The starting design is an antibody Fv modelled against Structural protein P5, where it sits across a loop and the helices beside it. The binding effects and contacts described here all come from predicted structures, and none has been measured.

Target sequence: MSIEKLPRGLRNNNPGNIRNNDNVNWLGEVDATNKKDFTFEEFKDRASGYRALLKLLRNYHKLHGCRTIADYIRRWAPEHENNTSGYIIRVSREMQVPTTFVPDPDEKSIMCAMAAAISLVENGVPAIMSEVEAGWDAL

Starting design: VH: EVTLKESGPALVKPTQTLTLTCTFSGFPLTELSDAVGWIRQPPGKALEWLANIHSFGDKVYNPSLKNRLTISKDTSKNQVVLTMTNMDPVDTATYYCARIEDLSFEVWGQGTMVTVSS VL: DIQMTQSPSSLSASVGDRVTITCLASEDIELVLAWYQQKPGKAPKLLIYAADILQSGVPSRFSGSGSGTDYTLTISSLQPEDFATYYCQQSVAYPWTFGGGTKVEIK

Residues are numbered sequentially along each chain, not by an antibody scheme. Binder residues carry VH or VL, and unprefixed residues belong to the target.

VH supplies most of the initial interface, much of it around target Q96. VH S33, VH H54, VH D102 and VH L103 hydrogen-bond with this glutamine, while VH A35 and VH I100 rest against it. On the helices, VH L32 covers E94, A113, A116 and A117, and VH F56 lies against M95, S109, I110 and A113. Farther along the loop, VL Y94 meets P98 and VH D58 meets F101.

VH D102->N + VL V32->E gives a large predicted gain. In CDR-L1, the valine has no stable partner, whereas the glutamate forms a salt bridge with target R93. In CDR-H3, the asparagine removes a negative charge and keeps the backbone hydrogen bond to Q96. VH S33 also gains packing and a main-chain hydrogen bond with E94, while VH F56 loses a backbone bond to S109 and VH D58 leaves F101. The new charge pair is a plausible cause, although neither substitution is tested alone. This variant becomes the parent, the design on which further substitutions are made and judged.

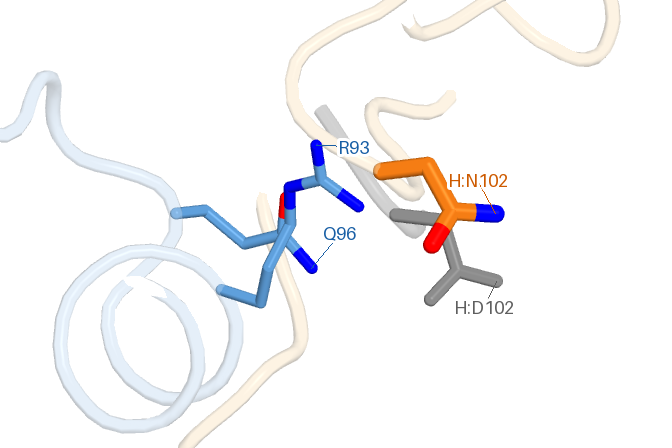
VH D102->N is shown near target R93 and Q96, with the old side chain in gray, the new one in orange and target residues in blue. Here and below, any dashes link polar atoms that lie close in one sampled model; the text goes by what most predictions agree on, which may be fewer bonds.

VH F56->G is predicted to diminish binding sharply. The parent's CDR-H2 phenylalanine lies against target I110 and A113, and with glycine the Fv cannot be placed reliably. Removing the ring probably uncovers this nonpolar patch and may also loosen the loop. The parent is kept.

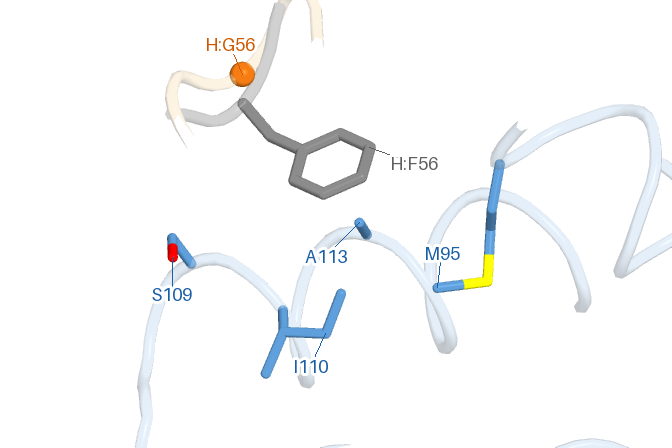
VH F56->G is overlaid on the parent's pose beside target M95, S109, I110 and A113.

VH S33->T + VH N102->Y comes out far behind in the prediction. Both original residues make backbone hydrogen bonds to target Q96, and the serine also fits against E94. The variant has no dependable pose from which to read new contacts. A branched threonine or a bulky tyrosine could disturb the close approach of these loops, but their effects cannot be separated, and neither is retained.

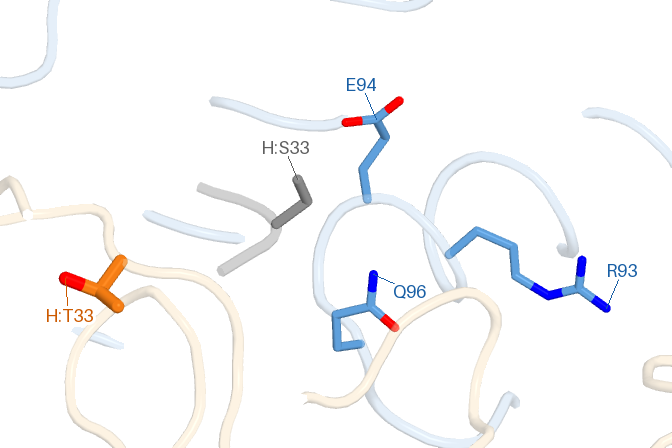
VH S33->T is superimposed on the parent's pose with target R93, E94 and Q96.

VL V92->Y is expected to help. This CDR-L3 position already hydrogen-bonds to target T100 through its backbone. Tyrosine preserves that bond and adds packing against the same threonine, suggesting that the larger side chain covers surface beyond the reach of valine. The substitution is carried forward.

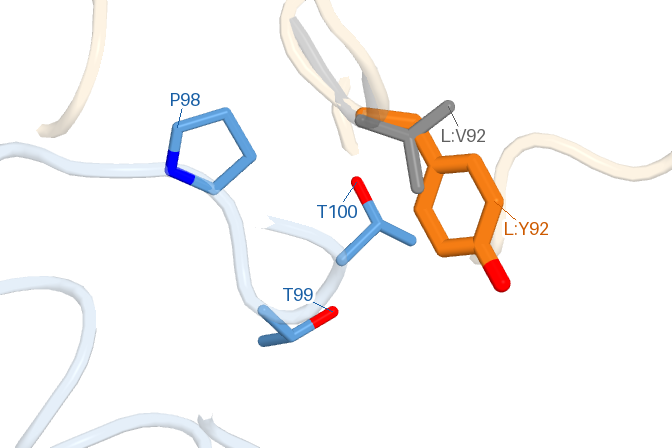
VL V92->Y appears beside target P98, T99 and T100.

With VH L32->V + VL E32->Y, predicted affinity is lower. The shorter valine in CDR-H1 keeps target A113 and picks up M129, but gives up E94, A116 and A117. The tyrosine rests on T99, and the salt bridge to R93 is gone. Elsewhere, VH F56 and VH D58 recover their contacts with S109 and F101, while VH S33 loses its bond to E94 and CDR-L3 loses some packing. Poorer coverage of the helices and the missing charge pair could both contribute. The parent is unchanged.

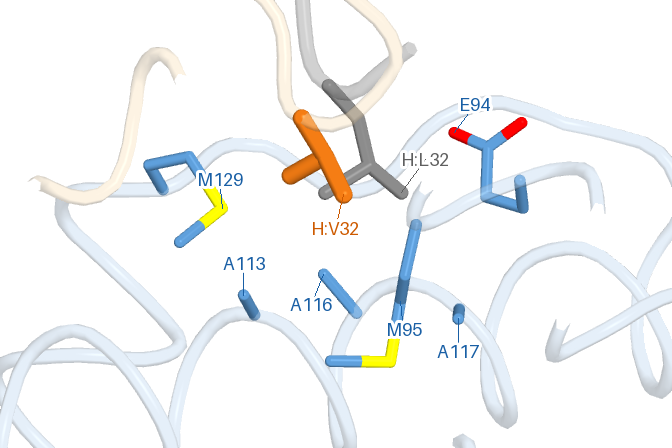
VH L32->V is drawn with target E94, M95, A113, A116, A117 and M129.

VH F56->Y + VL E32->D leaves predicted binding about the same. Tyrosine retains the ring's contacts with target M95, I110 and A113 and adds a hydrogen bond to the M95 backbone. Aspartate, one methylene shorter than glutamate, only grazes R93. VH D58 gains contact with I110, and VH N102 loses its bond to Q96. The substitutions may each be neutral or may offset one another, and the pair is not adopted.

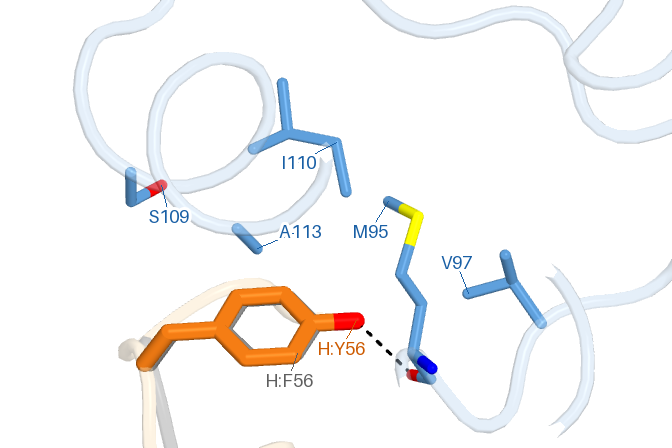
VH F56->Y is shown among target M95, V97, S109, I110 and A113.

VH F56->Y alone comes out ahead in the prediction. The ring again keeps its nonpolar contacts while the added hydroxyl can bond to the backbone of target M95. VH D58 meets I110, although VH S33 loses its main-chain bond to E94. Since this variant differs from the preceding one only at VL position 32, the aspartate appears to have cancelled the tyrosine's benefit, probably by falling short of R93. VH Y56 joins the parent.

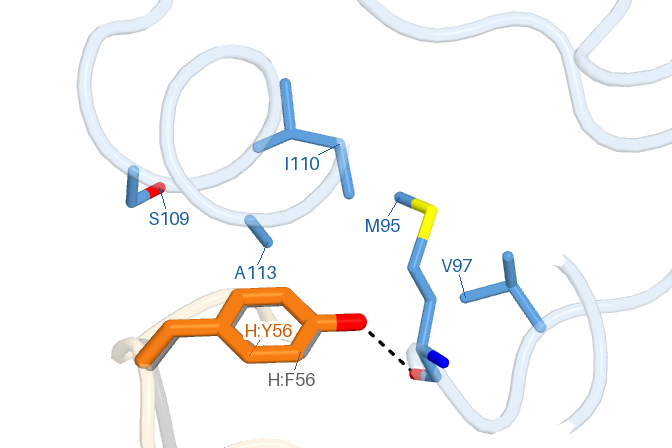
VH F56->Y is viewed against target M95, V97, S109, I110 and A113.

VH L103->F + VL A93->V produces a large predicted loss. In the parent, the CDR-H3 leucine fits against target R93, Q96 and V97 and bonds to Q96 through its backbone, while the CDR-L3 alanine just brushes P98 and T100. No reliable arrangement emerges for the variant. Both substitutions add bulk, so crowding is a reasonable guess, though it cannot be assigned to either site. Both are discarded.

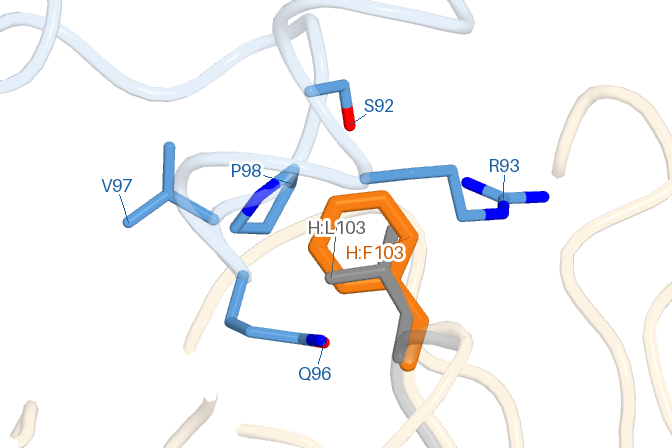
VH L103->F is laid onto the parent's pose near target S92, R93, Q96, V97 and P98.

VH S33->K is expected to hurt severely. The serine sits against target E94 and makes a backbone hydrogen bond to Q96, whereas lysine leaves the pose uncertain. A positive charge might seem suited to the nearby glutamate, but the result suggests that this CDR-H1 position has little room for a long side chain. Serine stays.

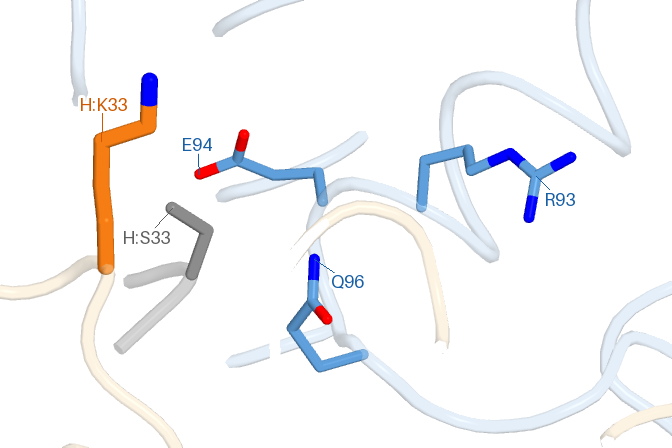
VH S33->K appears with target R93, E94 and Q96.

VL Y94->F + VL W96->I comes out roughly level with the parent in the prediction. Phenylalanine keeps the tyrosine's contacts with target P98 and F101 and adds V97, while isoleucine gives up the tryptophan's contact with P98. Neither the hydroxyl nor the indole seems essential in this part of CDR-L3, although opposing effects could be hidden in the pair. The parent is retained.

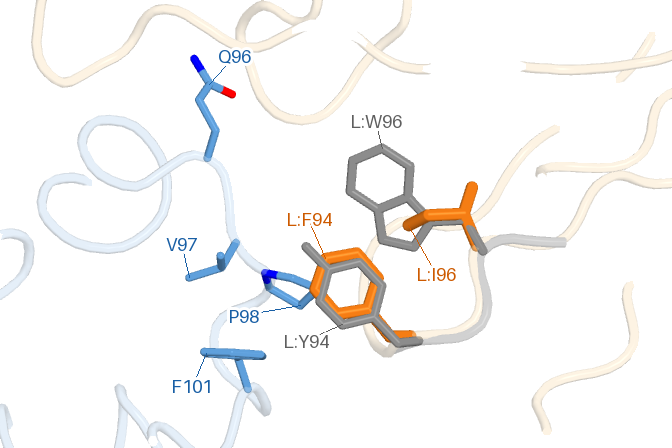
VL Y94->F + VL W96->I is shown beside target Q96, V97, P98 and F101.

VH L32->W is predicted to diminish binding. Tryptophan touches all of the leucine's partners and extends to target M95 and M129. However, VH S33 no longer packs against E94, nor VH I100 against Q96. The large ring may win its contacts at the expense of its neighbours' fit, so touching more of the target need not help. Leucine remains.

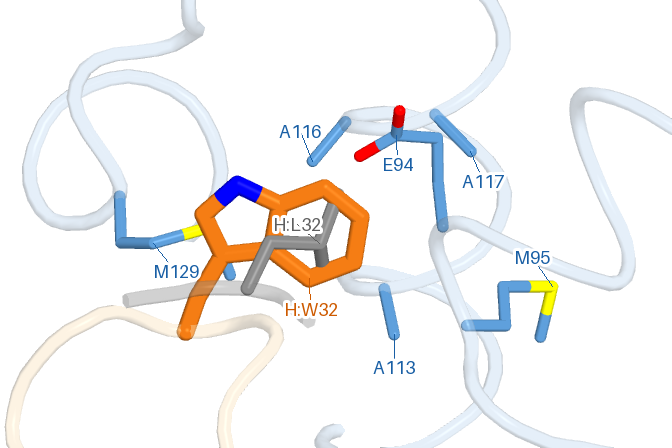
VH L32->W is drawn among target E94, M95, A113, A116, A117 and M129.

For VH Y56->M + VL E32->D, predicted affinity is much lower. The parent's tyrosine supplies ring packing and a bond to the target M95 backbone, and its glutamate pairs with R93. The variant's placement is too uncertain to describe. Methionine has neither ring nor hydroxyl, and the same aspartate is tolerated earlier alongside VH Y56, which points to loss of the tyrosine as an important factor. Neither substitution is kept.

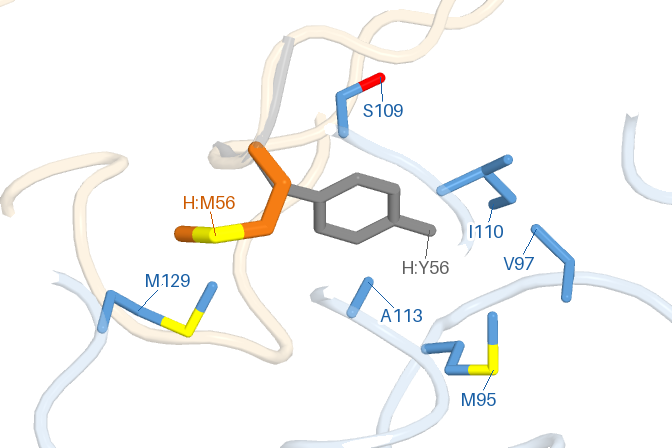
VH Y56->M is overlaid on the parent's pose with target M95, V97, S109, I110, A113 and M129.

VH D58->L + VH E101->Q is predicted to boost binding. In CDR-H2, the aspartate contacts target I110, whereas leucine spans both I110 and F101. In CDR-H3, the glutamine only skims Q96, as does the glutamate it replaces. VL W96 loses contact with P98. Leucine plausibly suits the hydrophobic patch better than a carboxylate does, but removing the CDR-H3 charge may also matter. Both substitutions enter the parent.

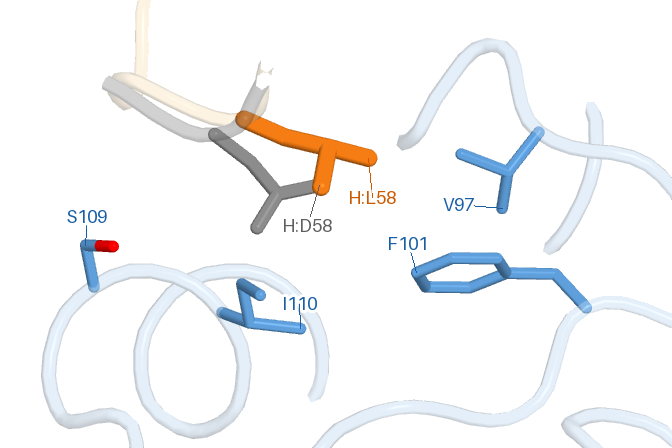
VH D58->L is shown next to target V97, F101, S109 and I110.

VH L32->H + VL A93->W comes out behind in the prediction. Histidine touches only target M129, abandoning the leucine's site on E94, A113, A116 and A117. Tryptophan rests against T100, which the alanine scarcely reaches, and VL Y94 loses F101. A polar ring is probably a poor match for the alanine-rich surface, though the tryptophan may share responsibility. The parent stands.

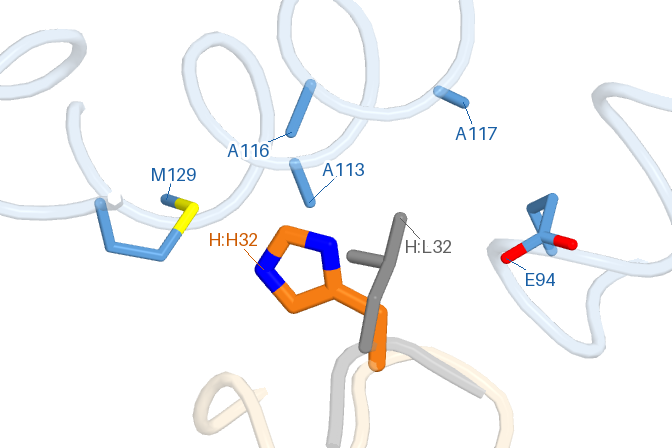
VH L32->H appears beside target E94, A113, A116, A117 and M129.

VH L32->H + VL Y92->Q gives a predicted loss. Here histidine replaces the leucine's helix packing with no lasting contact. Glutamine keeps the backbone bond to target T100 but lacks the tyrosine's packing there. VH A35 also loses Q96, and VL Y94 loses F101. Reduced packing at either substituted site could account for the result, and the variant is set aside.

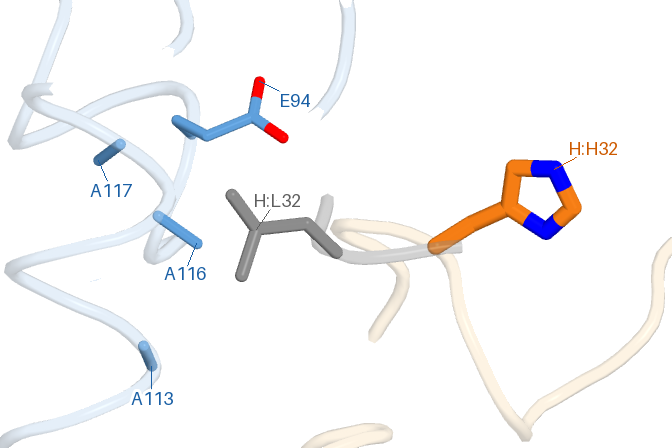
VH L32->H is drawn with target E94, A113, A116 and A117.

The best design of the series carries VH F56->Y + VH D58->L + VH E101->Q + VH D102->N + VL V32->E + VL V92->Y. It comes out far ahead of the starting design in the prediction, and its interface is modelled with confidence.

Final design: VH: EVTLKESGPALVKPTQTLTLTCTFSGFPLTELSDAVGWIRQPPGKALEWLANIHSYGLKVYNPSLKNRLTISKDTSKNQVVLTMTNMDPVDTATYYCARIQNLSFEVWGQGTMVTVSS VL: DIQMTQSPSSLSASVGDRVTITCLASEDIELELAWYQQKPGKAPKLLIYAADILQSGVPSRFSGSGSGTDYTLTISSLQPEDFATYYCQQSYAYPWTFGGGTKVEIK

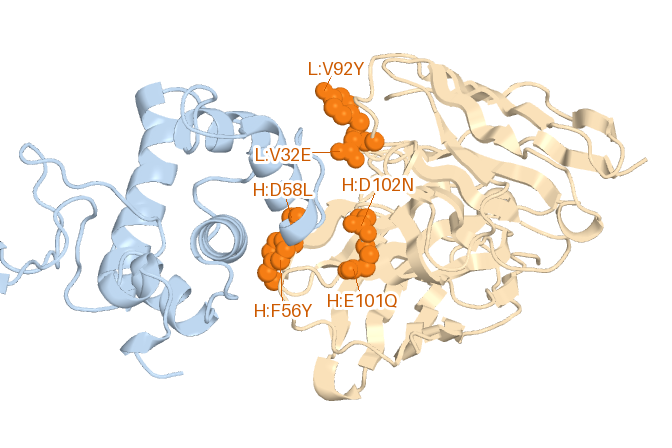
The whole final complex is shown with the target in pale blue, the binder in pale orange and the side chains that differ from the start as orange spheres.

The predictions favor a binder that closely surrounds target Q96, with hydrogen bonds from VH S33, VH H54, VH N102 and VH L103 and packing from VH A35 and VH I100. Around this centre, they favor a medium-sized aliphatic side chain, leucine, at VH 32 for the alanine-rich helix, and tyrosine at VH 56 to combine ring packing with a bond to the M95 backbone. On VL, they prefer an acid long enough to reach R93 at position 32 and tyrosine against T100 at position 92, while either tyrosine or phenylalanine at position 94 can cover P98 and F101. Leucine at VH 58, facing F101 and I110, is favored together with glutamine at VH 101.

The clearest changes to avoid, by these predictions, are glycine at VH 56, lysine at VH 33, tryptophan at VH 32 and aspartate in place of glutamate at VL 32. Shorter or polar residues at VH 32 and added bulk at VH 102 or VH 103 also look unfavorable, though that evidence comes only from paired substitutions.